Substitutions in a minibinder against a DsrE family protein

The target is a DsrE family protein from Nitrospirota, possibly a single domain of it.

Target sequence: MTRSVVVLIRSDPETSHRAVEGVRIALGLASGEHAVEVILTGRAPLLLTPDTDTLVDGEMAEKFLSTLQEFIPPFYIDQESAKEVDLSESDYKTVPLSKKEIAEKIAAAQRFALF

Starting binder sequence: SPYDFDEDEFDAFILENQAKQAAKDIFEYQGGEDATLYVSGNSIRIESKSGTITLDLYDPKTDKPLSAEQIDKVIAALEKAAKDEGVKVTVKRQ

Co-folded model of the target and the binder:
Amino acid sequence: MTRSVVVLIRSDPETSHRAVEGVRIALGLASGEHAVEVILTGRAPLLLTPDTDTLVDGEMAEKFLSTLQEFIPPFYIDQESAKEVDLSESDYKTVPLSKKEIAEKIAAAQRFALF
Amino acid sequence: SPYDFDEDEFDAFILENQAKQAAKDIFEYQGGEDATLYVSGNSIRIESKSGTITLDLYDPKTDKPLSAEQIDKVIAALEKAAKDEGVKVTVKRQ
């Protein structure tokens, strides 16, 4: 049975394990046949940069993200947060969203998880 | 701006949706069982016949515990969702 799930990551991956935990949970949900959308706000877009050595649990983050991208549409990024992070060298497909668009996705989803 | 969903309104919207999802999880996990919520600071421990779930309520944007006022709003959302599903919830503050 497929459920739509939004996983919103707001934690700073340079200081908090919650950001990588959010990626891990999103991967588990997607592997469980849920329709998962991942939305990154604040400093969370740093997860998608090539240099993971500065991230809490960075080696695990890279492994989870490389697998997760096979299950989801693009990563969605708060458009203001996207301006603060250089993703030009990122291997991940991203789509910027306004806060209004983010709220609309959260409201439309059957389930919501916050990290 | 026509997109003036300000930061505080966005944060409040996010917390409301976190609370709504927590209520749905309680209902699904417990199969409509009655529950007791033990509230201590920013922590809510939810106990039923099926087991125990603990929610530690932080704002992940700031990595700070929710204020007492924010916790009250989360508890009210949990109580409302339980009532809508016909589940009895008893709140105990510690």
């Amino acid at each position: 049975m497929t459920r739509s799930v939004v996983v919103l990551i707001r934690s700073d991956p340079e200081t908090s394990h919650r950001a990588v935990e959010g990626v891990r949970i999103a991967l588990g949900l997607a592997s469980g046949e849920h329709a998962v959308e991942v939305i990154l706000t604040g400093r969370a877009p740093l997860l998608l940069t090539p240099d993971t050595d500065t991230l809490v649990d960075g080696e695990m983050a890279e492994k989870f993200l490389s697998t997760l991208q096979e299950f989801i549409p693009p990563f969605y990024i708060d458009q203001e947060s996207a301006k603060e992070v250089d993703l030009s060298e990122s291997d991940y497909k991203t789509v910027p969203l306004s806060k209004k668009e983010i709220a609309e996705k959260i409201a439309a989803a059957q389930r919501f998880a916050l990290f | 701006s026509p997109y003036d969903f300000d930061e505080d309104e966005f944060d409040a919207f996010i917390l409301e949706n976190q609370a709504k999802q927590a209520a749905k999880d309680i209902f699904e996990y417990q199969g409509g069982e009655d529950a007791t919520l033990y509230v201590s600071g920013n922590s809510i421990r939810i106990e039923s016949k099926s087991g125990t779930i603990t929610l530690d309520l932080y704002d992940p944007k700031t990595d700070k515990p929710l204020s007492a006022e924010q916790i009250d709003k989360v508890i009210a959302a949990l109580e409302k969702a339980a009532k809508d599903e016909g589940v009895k919830v008893t709140v105990k503050r510690q």

All structures and binding effects here are model predictions, and none should be taken as an experimental finding.

Variant 1. Pro60Trp replaces a binder loop proline that rests against target Arg10, Leu114 and Phe115. The variant shows greatly reduced predicted binding compared with the incumbent (the best design so far, here the starting one). The model cannot place it reliably on the target. Tryptophan is probably too bulky here, and the loop may also need proline's rigidity.

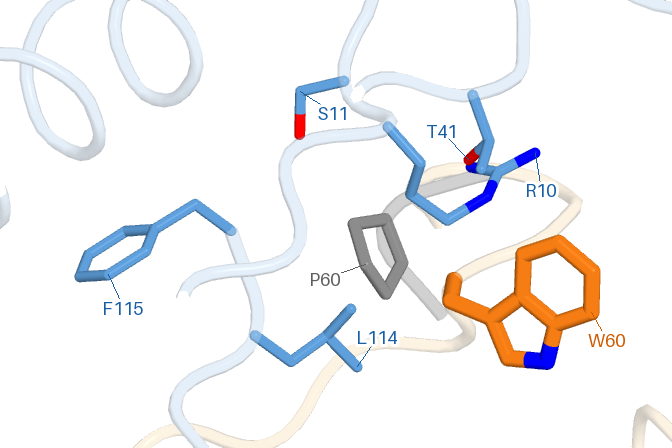
Pro60Trp near target Arg10, Leu114 and Phe115, with the old side chain in gray, the new one in orange and target residues in blue. Only one of the repeated predictions is pictured each time, with dashes for its possible hydrogen bonds; the text follows the consensus of the predictions, so the two can differ.

Variant 2. Lys61Met changes the next loop residue, which lies against target Arg10 even though both are positively charged. Relative to the incumbent, it seems to strongly disfavor complex formation in the model. Methionine keeps the contact and removes the apparent repulsion, so the contacts do not explain the loss.

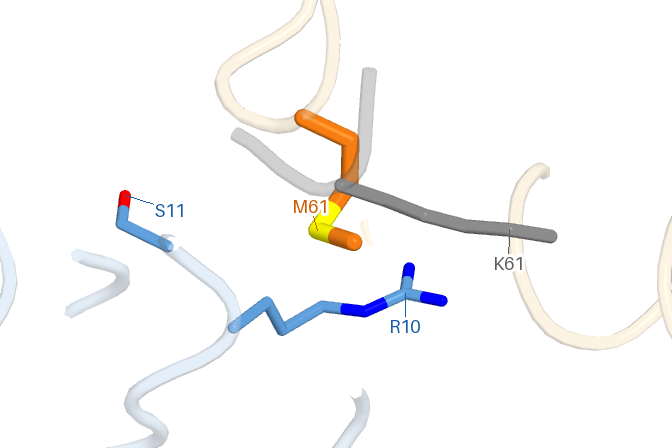
Lys61Met beside target Arg10 and Ser11.

Variant 3. Gln21Val alters a glutamine in the binder's first helix that touches target Arg111 and Phe112 and hydrogen bonds to the Phe112 backbone. Carrying it, the binder is predicted to be severely impaired in binding. Valine still touches both residues, and binder Ile14 picks up target Arg10, but the hydrogen bond is gone. That bond to the target strand is probably important, and valine's low helix propensity may add to the cost.

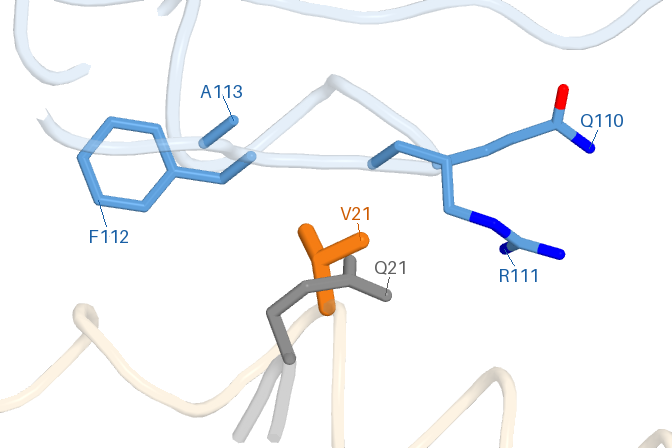
Gln21Val alongside target Arg111 and Phe112.

Variant 4. Asp59Thr changes a binder loop residue with no consistent target contact. The variant shows much weaker predicted binding, and no dependable bound arrangement emerges. Contacts offer no explanation, though aspartate often stabilizes turns and might here shape the loop that presents Pro60 and Lys61.

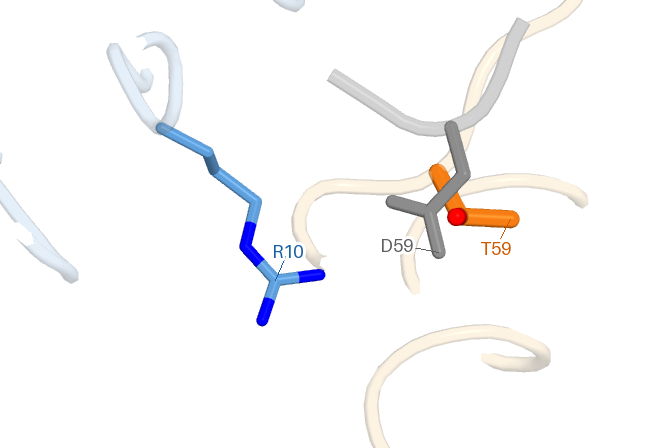
Asp59Thr near target Arg10, with the variant laid onto the earlier design's pose.

Variant 5. Phe13Leu swaps out an aromatic ring in the first helix that sits on target Ala103 and Ile106. Relative to the incumbent, it seems to heavily disfavor the modelled complex, leaving the binder's position uncertain. Leucine is hydrophobic too, so size and shape probably matter: a broad ring can cover the low surface over an alanine more fully.

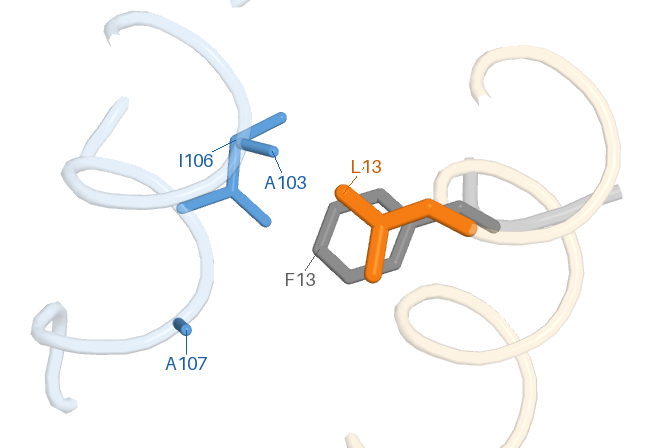
Phe13Leu facing target Ala103, Ile106 and Ala107.

Variant 6. Glu79Lys reverses a charge in the binder's second helix, at a position that stays clear of the target. Carrying it, the binder is improved in predicted binding, and this variant becomes the incumbent. The lysine makes no steady target contact either. Any benefit is presumably indirect, perhaps from better charge balance in an acidic binder.

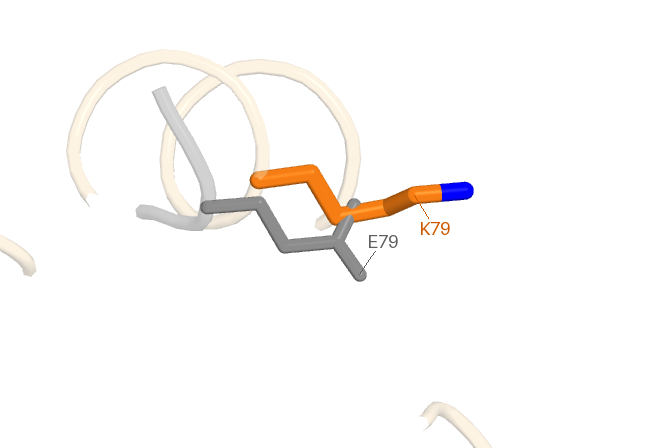
Glu79Lys, with no target residue close enough to be drawn.

Variant 7. Asp56Pro changes a residue in the binder's third strand that has no lasting contact with the target. The variant shows improved predicted binding and takes over as incumbent, retaining Glu79Lys. Proline itself stays off the interface, but binder Tyr58 now meets target Phe115, while binder Pro60 loses a contact with target Ser11. Restricting the backbone just before the loop may settle it in a more useful position.

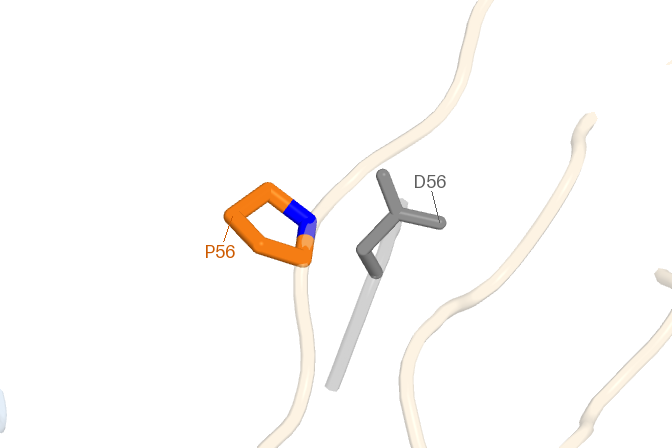
Asp56Pro, with no target residue within drawing range.

Variant 8. Leu78Ala shortens a second-helix side chain that does not engage the target. Relative to the incumbent, it seems to strongly disfavor complex formation in the prediction. Alanine makes no contact either, yet binder Pro60 comes away from target Arg10, Leu114 and Phe115. Binder Glu28 gains salt bridges to target Arg3 and Arg111, and binder Tyr58 reaches target Leu114, without making up the loss. Leu78 plausibly belongs to the core that holds the loop in place.

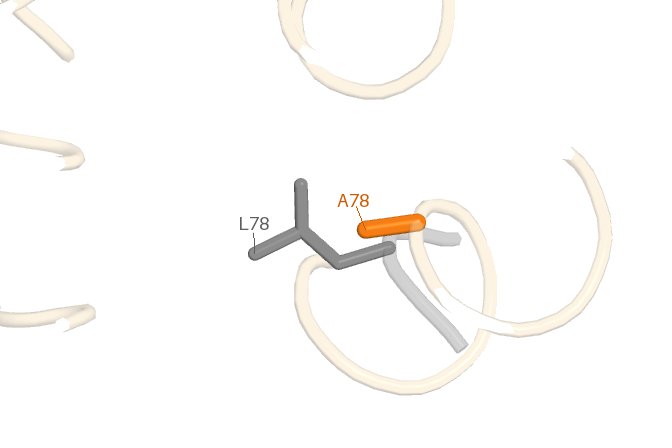
Leu78Ala, with no target residue near enough to show.

Variant 9. Asp63Glu lengthens a binder loop residue that forms a salt bridge with target Arg18. Carrying it, the binder is impaired in predicted binding. The glutamate hydrogen bonds to target Ser16 instead, and binder Tyr58 trades its contact with target Phe115 for a hydrogen bond to target Arg18. Further away, binder Asp4 bonds to the backbone of target Lys100, and binder Glu28 pairs with target Arg3. Since the charge is the same, aspartate's shorter reach probably suits this loop better.

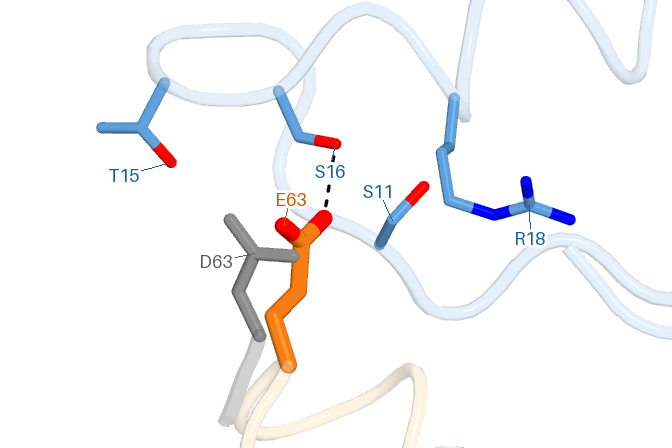
Asp63Glu near target Ser16 and Arg18.

Variant 10. Glu7Met removes a first-helix carboxylate that forms salt bridges with target Arg10 and Lys99. The variant shows reduced predicted binding. Methionine finds no stable partner on the target, so the likely cost is two charge pairs lost with no packing in return.

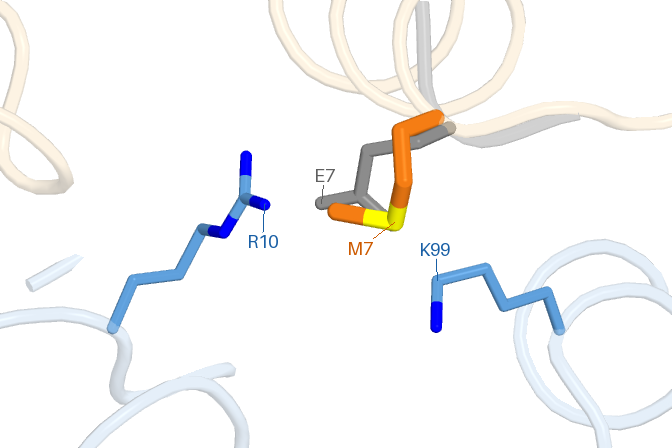
Glu7Met opposite target Arg10 and Lys99.

Variant 11. Phe10Tyr adds a hydroxyl to a first-helix ring that lies against target Arg10, Lys99 and Ile102. Relative to the incumbent, it seems to leave modelled complex formation essentially unaffected, and it is not carried forward. Tyrosine keeps Lys99 and Ile102 but not Arg10, which binder Ile14 now touches, and binder Glu28 pairs with target Arg111. The ring appears to do the work, with the hydroxyl merely tolerated.

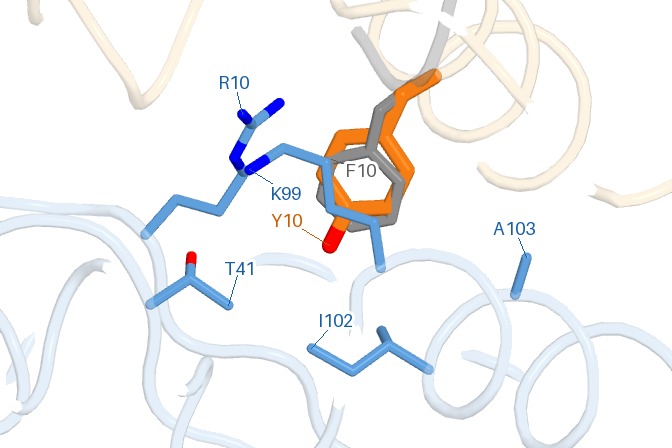
Phe10Tyr among target Arg10, Lys99 and Ile102.

Variant 12. Gln18Met replaces a polar first-helix residue that rests on target Leu114. Carrying it, the binder is improved in predicted binding, so it joins Asp56Pro and Glu79Lys in the incumbent. Methionine keeps the Leu114 contact, and binder Ile14 gains one with target Arg10. A nonpolar side chain of similar length probably suits the leucine better than an amide, which is costly to shield from water without a hydrogen bond partner.

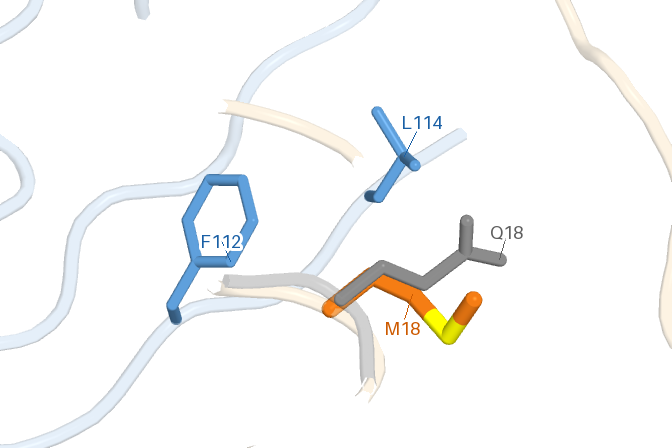
Gln18Met next to target Phe112 and Leu114.

Variant 13. Phe5Met changes a residue in the binder's N-terminal loop that touches target Lys99 and Ala103. The variant shows weaker predicted binding. Methionine contacts Lys99 and Lys100 but leaves Ala103, while binder Asp4 settles against target Ser98 and Lys99 and hydrogen bonds to the Lys99 backbone. The flexible chain likely covers this part of the target helix less well than a flat ring.

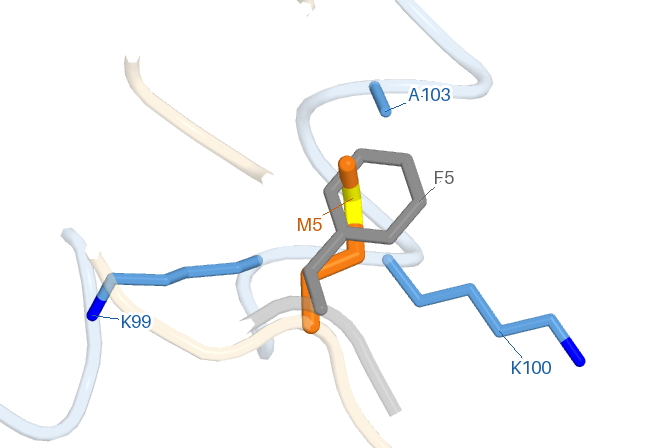
Phe5Met beside target Lys99, Lys100 and Ala103.

Variant 14. Phe10Asp puts a short acid in place of the binder ring that, in the current incumbent, contacts target Lys99 and Ile102. Relative to the incumbent, it seems to sharply disfavor the predicted complex, and the model finds no convincing placement. Despite the basic residues nearby, aspartate probably leaves a gap and puts a charge against Ile102. Together with the tolerated tyrosine, this suggests a need for aromatic bulk.

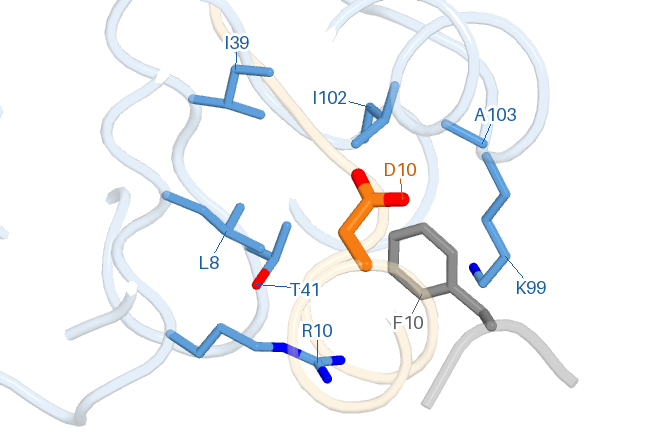
Phe10Asp near target Arg10, Lys99 and Ile102, with the variant laid onto the earlier design's pose.

Variant 15. Ile14Leu moves the branch point of a first-helix side chain that fits against target Leu8, Arg10 and Leu114. Carrying it, the binder is expected to be impaired in binding. Leucine keeps both target leucines but loses Arg10. Binder Glu7 also loses its salt bridge to Arg10 and ends up near the like-charged target Asp78, while binder Asp63 gains packing and a hydrogen bond with target Ser16. Isoleucine's shape may help keep the contacts around Arg10 aligned.

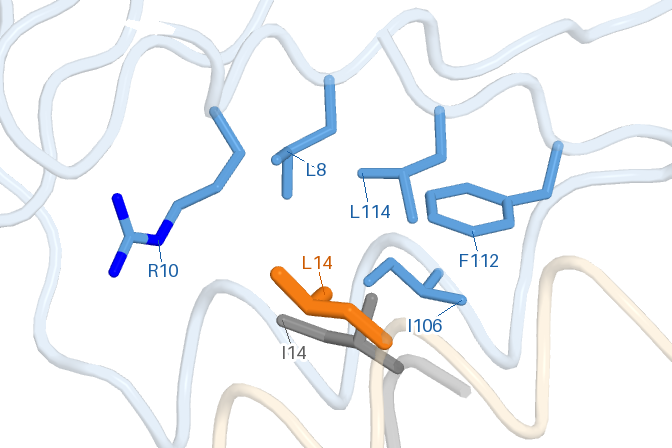
Ile14Leu among target Leu8, Arg10 and Leu114.

Variant 16. Asn17Asp introduces a charge where the binder's first helix meets target Ile106 and Phe112. The variant shows greatly reduced predicted binding and cannot be positioned with any certainty. The two side chains are nearly the same size, so the likely problem is burying a carboxylate against hydrophobic residues.

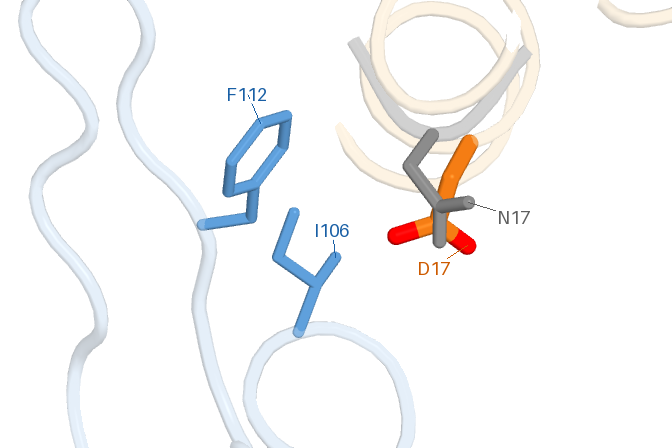
Asn17Asp facing target Ile106 and Phe112, with the variant laid onto the earlier design's pose.

Variant 17. Tyr58Lys replaces a binder loop tyrosine that now lies against target Arg18. Relative to the incumbent, it seems to strongly disfavor complex formation in the model. Lysine holds no steady contact with the target. An aromatic ring can pack favorably against arginine, whereas another positive charge is probably repelled.

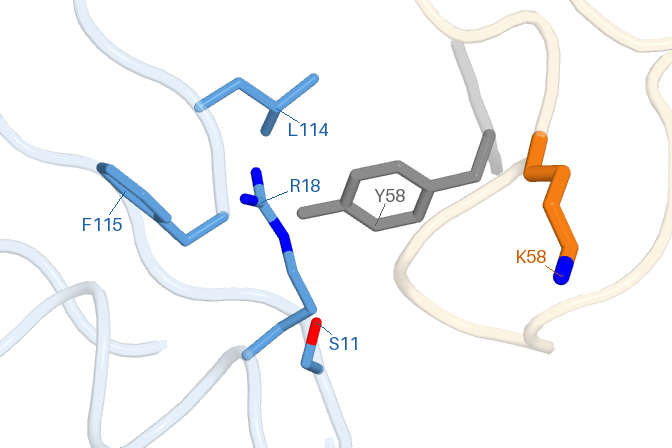
Tyr58Lys near target Arg18, Leu114 and Phe115.

The best design overall is variant 12, which carries Gln18Met/Asp56Pro/Glu79Lys. It is predicted to bind far better than the starting design, and its interface is modelled with confidence.

Final binder sequence: SPYDFDEDEFDAFILENMAKQAAKDIFEYQGGEDATLYVSGNSIRIESKSGTITLPLYDPKTDKPLSAEQIDKVIAALKKAAKDEGVKVTVKRQ

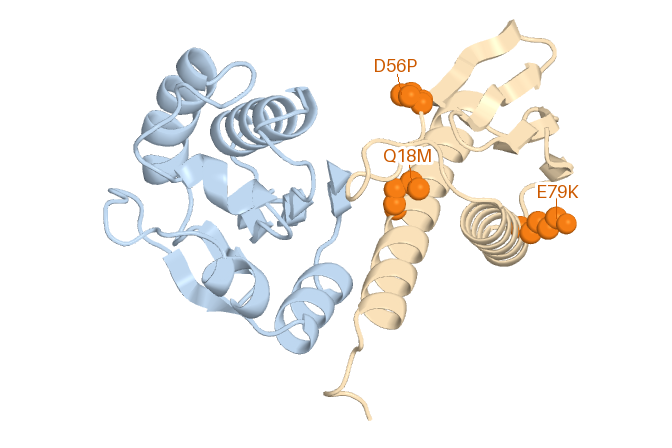
The final complex, with the target in pale blue, the binder in pale orange and the side chains that differ from the start as orange spheres.

The predictions favor a binder helix that covers the target's hydrophobic patch with well-matched side chains. That means aromatics at binder positions 5, 10 and 13 over target Lys99, Ile102, Ala103 and Ile106, and isoleucine at 14 against target Leu8, Arg10 and Leu114. Binder position 17 should stay neutral against target Ile106 and Phe112, methionine is preferred to glutamine at 18 against target Leu114, and Gln21 should keep its hydrogen bond to the target Phe112 backbone.

Around that patch, the modelled target pairs its basic residues with binder acids: Glu7 with target Arg10 and Lys99, Asp11 with target Arg10, and Asp25 with target Arg111, although the latter two acids are untested. The binder loop supplies a second contact area, with Tyr58 on target Arg18 and Pro60 on target Arg10, Leu114 and Phe115. The predictions also favor keeping binder Asp59, Lys61, Asp63 and Leu78, and having Pro56 and Lys79 away from the interface.

What the predictions advise against is replacing the aromatic rings with nonaromatic side chains, placing charges against the hydrophobic patch, crowding position 60, and disturbing the residues that appear to support the loop.